Fitting an antibody to the helices of a PIN domain

How does a binder cover a surface that is both greasy and charged? The site on this bacterial PIN domain-containing protein is mostly helical, with aliphatic and aromatic side chains lying among glutamates and an arginine. Covering nonpolar groups is generally favorable, but covering a charge costs it its water and calls for a polar partner.

Target sequence: MNVVDSSAWLSYFAGDANAAVFSKPIEQLSELLIPSITITEVFKNVLRQRGEEAALIVTAHMKQGKVIPLDSELAMDAAKFGLIHKLPLADSIIFATA

Starting antibody Fv: VH: QVQLQESGAELVRPGASVKLSCKASGYTFTGKRINWVKQRPGQGLEWIGNIDPGDGSTNYNQKFKDKATLTVDKSSNTAYIQLSSPTSEDSAVYYCTRLSDPLYYWGQGTTLTVSA VL: DIQLTQSPALMSASPGEKVTMTCSASSSVRVLYWYQQKPRSSPKPWIYLVSNLVSGVPARFSGSGSGTSYSLTISSMEAEDAATYYCQQVYNEPKTFGGGTKLELK

A model of the two together, with the target as the first chain:
Amino acid sequence: MNVVDSSAWLSYFAGDANAAVFSKPIEQLSELLIPSITITEVFKNVLRQRGEEAALIVTAHMKQGKVIPLDSELAMDAAKFGLIHKLPLADSIIFATA
Amino acid sequence: QVQLQESGAELVRPGASVKLSCKASGYTFTGKRINWVKQRPGQGLEWIGNIDPGDGSTNYNQKFKDKATLTVDKSSNTAYIQLSSPTSEDSAVYYCTRLSDPLYYWGQGTTLTVSA
Amino acid sequence: DIQLTQSPALMSASPGEKVTMTCSASSSVRVLYWYQQKPRSSPKPWIYLVSNLVSGVPARFSGSGSGTSYSLTISSMEAEDAATYYCQQVYNEPKTFGGGTKLELK
């Protein structure tokens, strides 16, 4: 099972030059774990840039993968990984989900 | 239950401004944009634009910005499309739609006929 | 503006035949909808987010594709499937539709 960070999702939906790198892994949706934090980050970004209809559509696409909620055990694991690897909070949650 | 009820068929003369309505029910009107779509026989479907019922902000397909004016009346949960200076090219079925979950709900359509 | 080109514009199929129609985009769209429309009716959502069937759509329908190339397939034609099918992209404004594929019963 693979995990994709929010920037890869945003590049994929924008269809920019970087999107080609991520398109095959992202399009294998049955193989994706979706940390709920990436839904937050993508929804917020798309909502600001393109409005609510676009934000709802792209997050509906993301939810076709296996959504992993941030429970207390994962949250503690993320905190530990963030300290060990010196990651920002959101990145540590994404890393810990993987 | 979400419903979009459009006004009845209209027959107008060229140049006589016309206003079509789309009454929404079964959800919070101010929470979802209303889109408008035009369908002419043989020409398929064209997106005209949408309006945010909360603040009245609009996005228009550039093709229609000088033809169509979208408005809302929050007190009646109704969206409107007004067509300026109609010609035979404006004879079409006009649909209102809105996004719900991943799907667009469609009104039943209003037939506009512009005839001399 | 993203142009969606549907092919063929018109096709016929006998009951039981496999039907495939295409929707080609002028640039990558990632998310695509399909609608079925019968005469004197509004378009009906049919397939959403490329490959998901709307509730009530028969399992003989499927959608696939990515990037600029998408298709709708009927594994075994039924008389009730005769209709016009439209694809739509909604992520890029202006939102755009394909020109339609009219499917007739042979």

Nothing here is measured: the structures and all changes in binding come from computation. Antibody residues are marked VH or VL and numbered sequentially along each chain, and unmarked residues belong to the target. The starting design is the first running best.

What happens on swapping VH asparagine 35 to threonine and VH proline 102 to phenylalanine? The asparagine hydrogen-bonds to Glu53, and the proline grazes Ala60. Predicted binding is about the same, so the running best stays. VH Thr35 keeps the hydrogen bond, and VH Phe102 rests on Ala60 and Gln64. Light-chain contacts with those two residues and Ile57 disappear, so gains and losses may cancel.

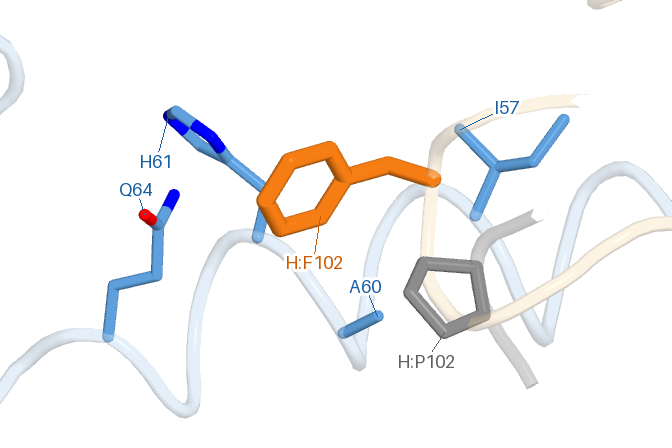
VH proline 102 to phenylalanine near Ile57, Ala60, His61 and Gln64, with the old side chain gray, the new one orange and the target blue. Here and below, any dashes link polar atoms that lie close in one sampled model; the discussion ignores those that don't recur across predictions.

How about VH tyrosine 104 to isoleucine, VL leucine 49 to glutamine and VL asparagine 52 to tyrosine? The tyrosine lies against Glu53 and hydrogen-bonds to it, the leucine touches Ala60, and the asparagine bonds to Gln64. This variant is predicted to bind far more weakly and is dropped. It cannot be placed reliably on the target. Isoleucine has no hydroxyl to offer Glu53, a plausible cost, though any of the swaps could contribute.

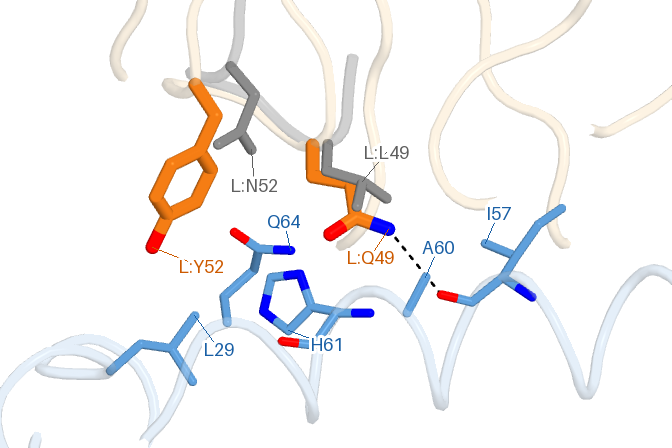
VL leucine 49 to glutamine and VL asparagine 52 to tyrosine, with Leu29, Ile57, Ala60, His61 and Gln64.

What comes of VL valine 29 to phenylalanine with VL asparagine 92 to threonine? The valine has no steady contact, and the asparagine only brushes Arg50. The pair is predicted to bind more tightly and becomes the running best. The backbone of VL Phe29 bonds to that of Ala14, while VL Thr92 still only brushes Arg50. VL Ser28 now bonds to the Gly15 backbone and VH Arg33 forms a salt bridge with Glu52, although contacts with Tyr12's backbone, Ala60 and Gln64 are lost. The benefit may come from a reseating of the loops.

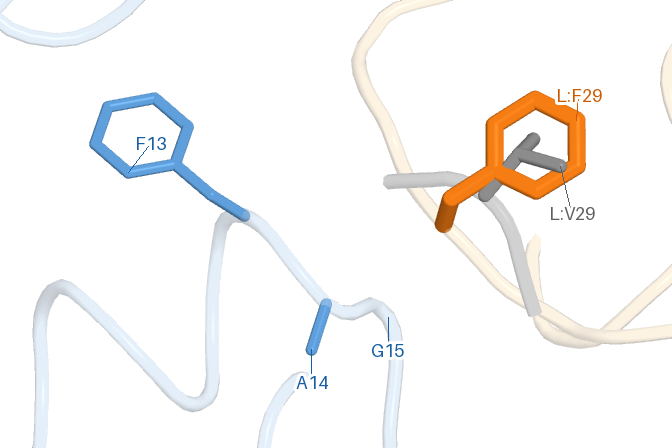
VL valine 29 to phenylalanine near Phe13, Ala14 and Gly15, with the old binder laid onto the new pose.

Next, what of VH proline 102 to leucine and VL valine 31 to leucine? The proline now skims Ile57, and the valine packs against it. Again the prediction is tighter binding, and both swaps join the running best. VH Leu102 covers Ile57, Ala60 and His61, while VL Leu31 reaches Phe13, Ala54, Ile57 and Val58. VL Tyr33 loosens its contact with Ile57, but the leucines probably bury more of this nonpolar patch overall.

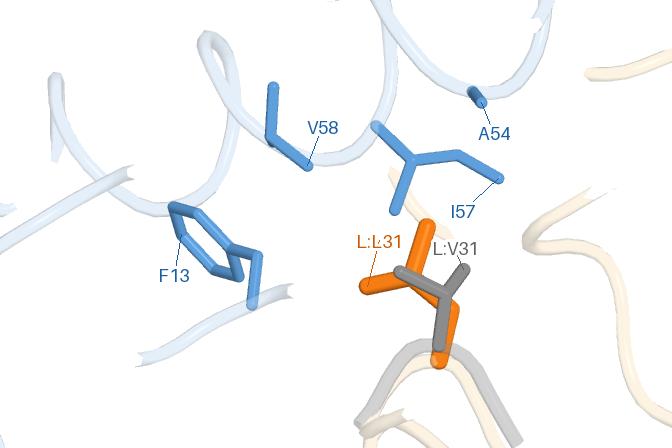
VL valine 31 to leucine among Phe13, Ala54, Ile57 and Val58.

How does the site respond to VH leucine 99 to tyrosine, VL leucine 49 to glutamine and VL tyrosine 91 to aspartate? VH Leu99 sits on Glu53, Leu56 and Ile57, and VL Leu49 on Ile57 and His61. The tyrosine contacts Ala14 and hydrogen-bonds to Arg50. Modelled binding becomes much weaker, and the variant is discarded. No trustworthy pose emerges, so crowding at VH 99 and lost packing in VL are only guesses.

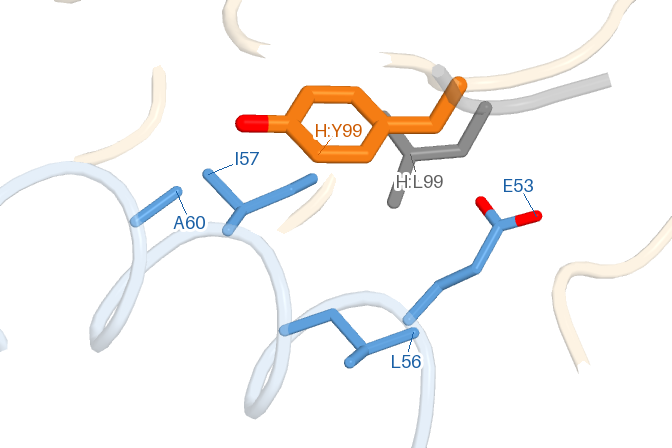
VH leucine 99 to tyrosine beside Glu53, Leu56, Ile57 and Ala60.

What if those light-chain positions change instead by VL leucine 49 to phenylalanine and VL tyrosine 91 to isoleucine? They start from the same contacts, with Ile57 and His61 and with Ala14 and Arg50. The variant is expected to bind more weakly and is set aside. VL Phe49 adds Phe13 to its contacts, but VL Ile91 only leans on Arg50, without the hydrogen bond or Ala14. The tyrosine's reach may be what is missed.

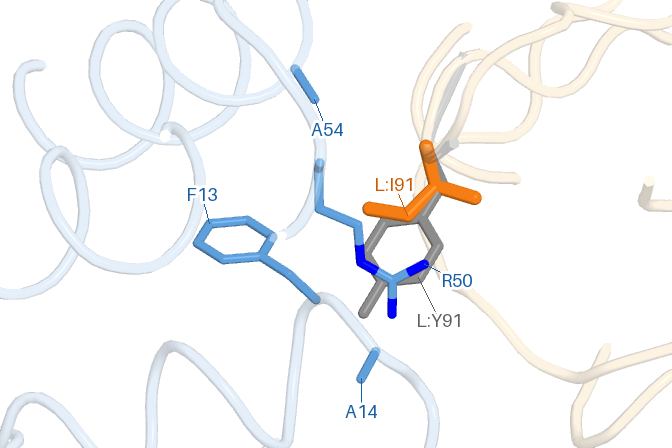
VL tyrosine 91 to isoleucine near Phe13, Ala14, Arg50 and Ala54.

What follows from VH lysine 32 to arginine, VH aspartate 101 to glutamate and VL glutamate 93 to arginine? The lysine rests on Leu56, while the aspartate and glutamate graze Ala60 and Arg50 respectively. Together they are predicted to bind more tightly, and all enter the running best. VH Arg32 stays on Leu56 and the others remain peripheral, while VL Phe29 loses its backbone bond and VL Leu49 leaves Ile57. These contacts do not explain the gain.

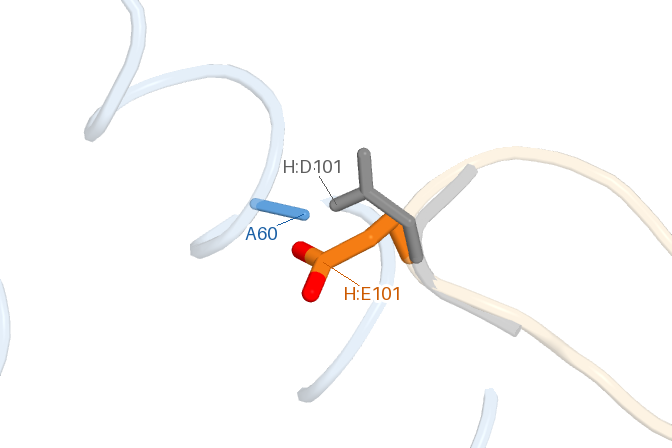
VH aspartate 101 to glutamate beside Ala60.

Now what about VH leucine 99 to isoleucine and VL threonine 92 to tryptophan? The leucine spans Glu53, Leu56 and Ile57, and the threonine by now hydrogen-bonds to Arg50. Computed binding is essentially unchanged, and neither swap is kept. VH Ile99 holds Glu53 and Ile57 but lets go of Leu56, and VL Trp92 trades the hydrogen bond for packing on Arg50. A similar aliphatic side chain seems tolerable at VH 99.

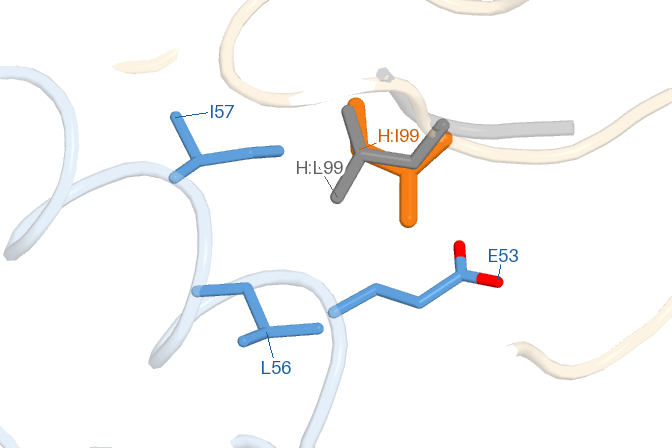
VH leucine 99 to isoleucine against Glu53, Leu56 and Ile57.

Where do VH arginine 32 to valine, VH asparagine 35 to histidine and VH aspartate 52 to arginine lead? The original arginine touches Leu56, the asparagine bonds to Glu53, and the aspartate sits near the like charge of Glu52. The model predicts weaker binding, so the running best stands. VH Arg52 makes a salt bridge with Glu52, but VH Val32 has no steady contact and VH His35 meets Glu53 without bonding. Those losses apparently outweigh the new charge pair.

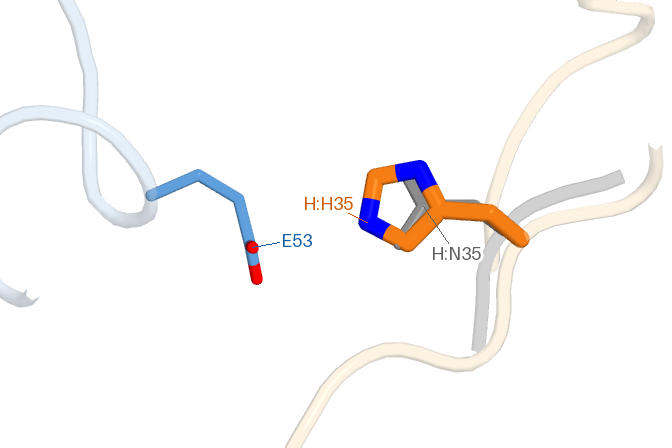
VH asparagine 35 to histidine beside Glu53.

What is the effect of VH asparagine 35 to aspartate with VH leucine 99 to glutamate? Both residues contact Glu53, and the leucine also covers Leu56 and Ile57. This variant is predicted to bind much more weakly and is rejected. VH Asp35 disengages and VH Glu99 retains only Ile57. Glu53 finds VH Arg33 and VH Asn50 but loses VH Tyr104 and its salt bridge with VL Lys95. The added carboxylates probably repel it.

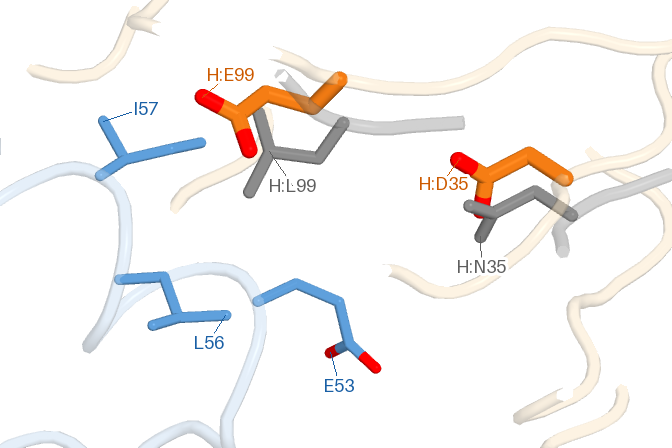
VH leucine 99 to glutamate and VH asparagine 35 to aspartate, with Glu53, Leu56 and Ile57.

And VH leucine 99 to glycine with VH tyrosine 104 to glycine? Both pack against Glu53 and Ile57, the leucine also reaching Leu56 and the tyrosine bonding to Glu53. Predicted binding weakens sharply, and the swaps are left behind. The model finds no dependable pose. Removing these side chains likely hollows out the interface and makes the loop more flexible.

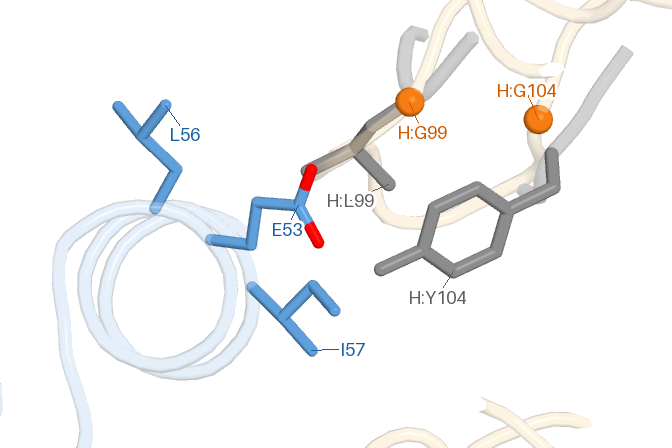
VH leucine 99 to glycine and VH tyrosine 104 to glycine, with Glu53, Leu56 and Ile57.

How do VL arginine 30 to tryptophan and VL lysine 95 to aspartate fare? The arginine packs on and bonds to Tyr12 and Phe13 and pairs with Glu27, while the lysine pairs with Glu53. They are expected to bind more weakly and are not adopted. VL Trp30 preserves the Tyr12 and Phe13 contacts and adds His61, but both salt bridges vanish and VL Asp95 puts negative charge near Glu53. Extra packing seems not to repay the lost charge matching.

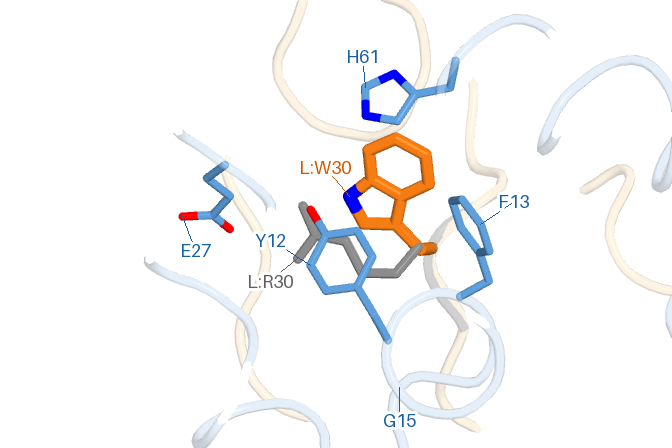
VL arginine 30 to tryptophan among Tyr12, Phe13, Gly15, Glu27 and His61.

What happens when VL leucine 49 to phenylalanine comes with VL tyrosine 91 to histidine? The leucine now touches His61, and the tyrosine lies across Phe13, Ala14 and Arg50. Far weaker binding is predicted, and the running best holds. VL Phe49 adds Ile57. VL His91 bonds to Arg50 but gives up Phe13, while VL Arg30 and VL Thr92 lose their bonds to Tyr12 and Arg50. Tyrosine's larger ring may matter, though the phenylalanine accompanies both this and the isoleucine variant and could be responsible.

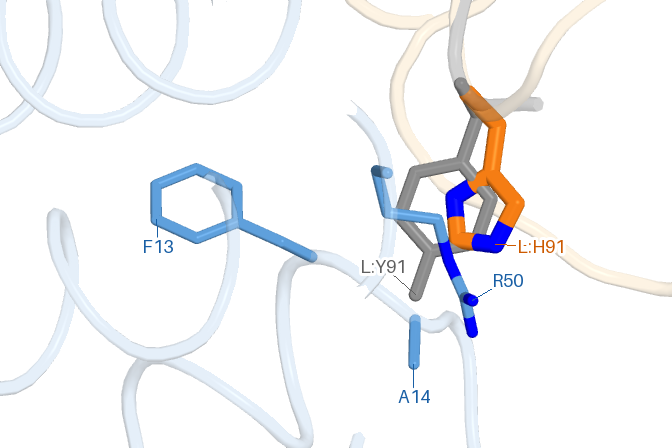
VL tyrosine 91 to histidine near Phe13, Ala14 and Arg50.

What does the model make of VL leucine 31 to glutamate and VL arginine 93 to lysine? The leucine nestles among Phe13, Ala54, Ile57 and Val58, and the arginine skims Arg50 and Gly51. It predicts much weaker binding, so neither is retained. VL Glu31 forms a salt bridge with Arg50 but abandons the nonpolar patch, while VL Lys93 stays marginal. Lost hydrophobic burial is the likelier cause.

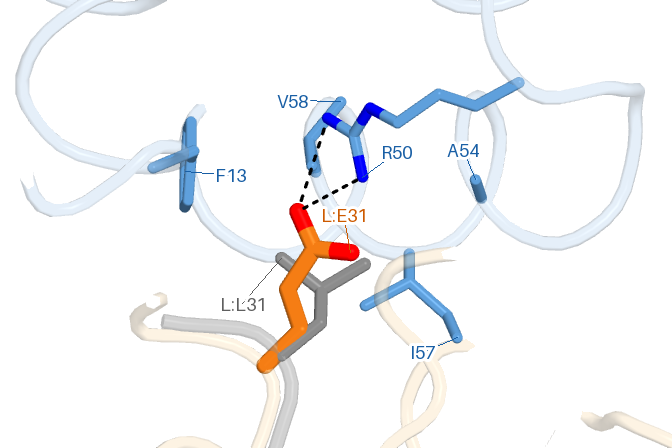
VL leucine 31 to glutamate with Phe13, Arg50, Ala54, Ile57 and Val58.

What about VH aspartate 52 to isoleucine and VL phenylalanine 29 to leucine? The aspartate lies near Glu52, and the phenylalanine lightly touches Phe13, Ala14 and Gly15. The pair is predicted to bind more weakly and goes no further. VH Ile52 removes the like-charge encounter, and VL Leu29 and VL Ser28 bond to the Ala14 backbone. These changes look favorable and leave the outcome unexplained.

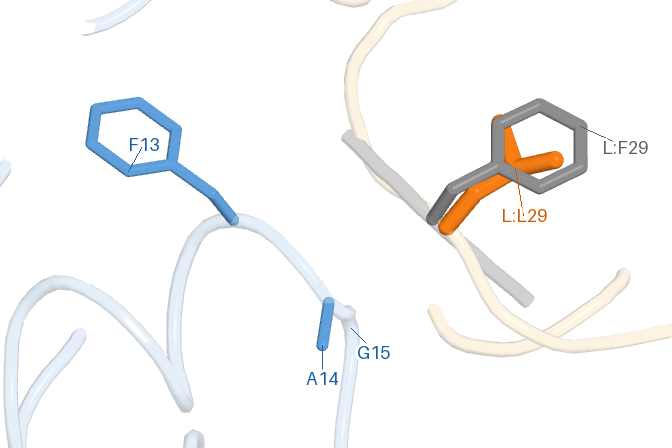
VL phenylalanine 29 to leucine near Phe13, Ala14 and Gly15.

What results from VH asparagine 35 to proline, VH leucine 99 to alanine and VL threonine 92 to aspartate? The asparagine bonds to Glu53, the leucine covers Glu53, Leu56 and Ile57, and the threonine bonds to Arg50. Computed binding falls steeply, and the variant is passed over. VL Asp92 gains a salt bridge with Arg50, but VH Pro35 and VH Ala99 hardly reach Glu53, and VH Leu102 slips off Ile57. The bridge probably cannot make up for this thinner core.

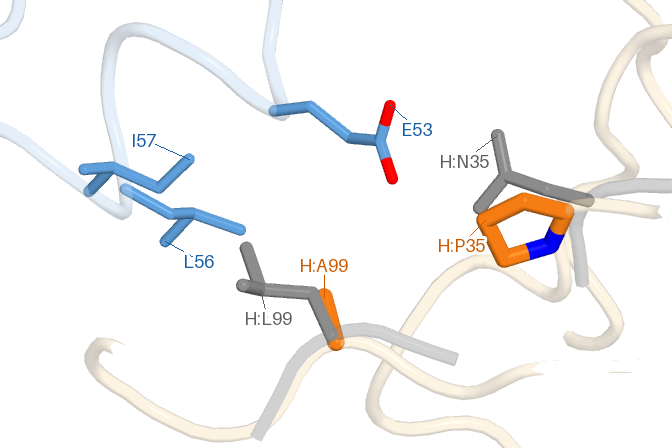
VH leucine 99 to alanine and VH asparagine 35 to proline, with Glu53, Leu56 and Ile57.

And if VH asparagine 35 to proline comes with VL tyrosine 33 to threonine and VL arginine 93 to lysine? The asparagine bonds to Glu53, the tyrosine brushes Ile57, and the arginine skims Arg50 and Gly51. This variant is predicted to bind far more weakly and is not kept. VL Thr33 has no steady contact, VL Lys93 remains marginal, and VH Tyr104 leaves Ile57. VH Pro35 cannot donate a hydrogen bond to Glu53 and may also distort its strand.

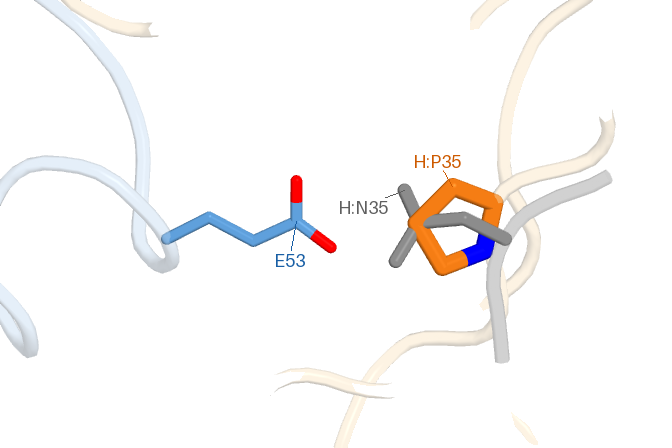
VH asparagine 35 to proline beside Glu53.

The overall best carries VH Arg32, VH Glu101, VH Leu102, VL Phe29, VL Leu31, VL Thr92 and VL Arg93. It is predicted to bind far more tightly than the start, with moderate confidence in the modelled interface.

Its sequences: VH: QVQLQESGAELVRPGASVKLSCKASGYTFTGRRINWVKQRPGQGLEWIGNIDPGDGSTNYNQKFKDKATLTVDKSSNTAYIQLSSPTSEDSAVYYCTRLSELLYYWGQGTTLTVSA VL: DIQLTQSPALMSASPGEKVTMTCSASSSFRLLYWYQQKPRSSPKPWIYLVSNLVSGVPARFSGSGSGTSYSLTISSMEAEDAATYYCQQVYTRPKTFGGGTKLELK

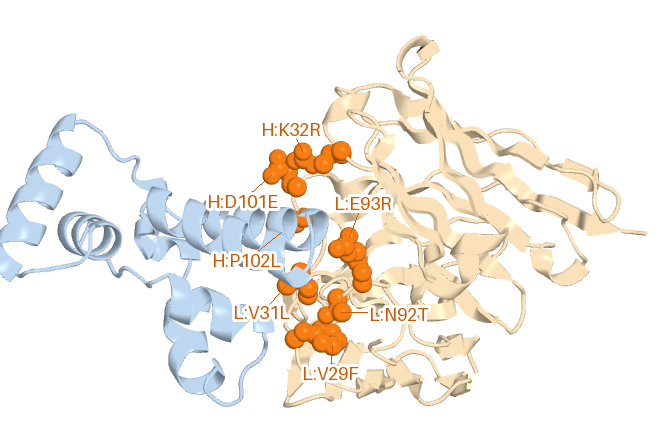
The final complex, with the target pale blue, the binder pale orange and side chains that differ from the start as orange spheres.

So what does this target want? Since the swaps come in groups, each position's role is an inference. The predictions favor aliphatic side chains around Ile57: leucine at VL 31 and VH 102, and leucine or isoleucine at VH 99. They favor surrounding Glu53 with a small neutral hydrogen-bond donor at VH 35, tyrosine at VH 104 and lysine at VL 95. At the other side of the site, they favor VL Arg30 beside Tyr12 and Glu27, and VL Tyr91 across Phe13, Ala14 and Arg50. They disfavor acids near Glu53, proline at VH 35, tiny side chains at VH 99 and VH 104, and salt bridges gained at the expense of nonpolar packing.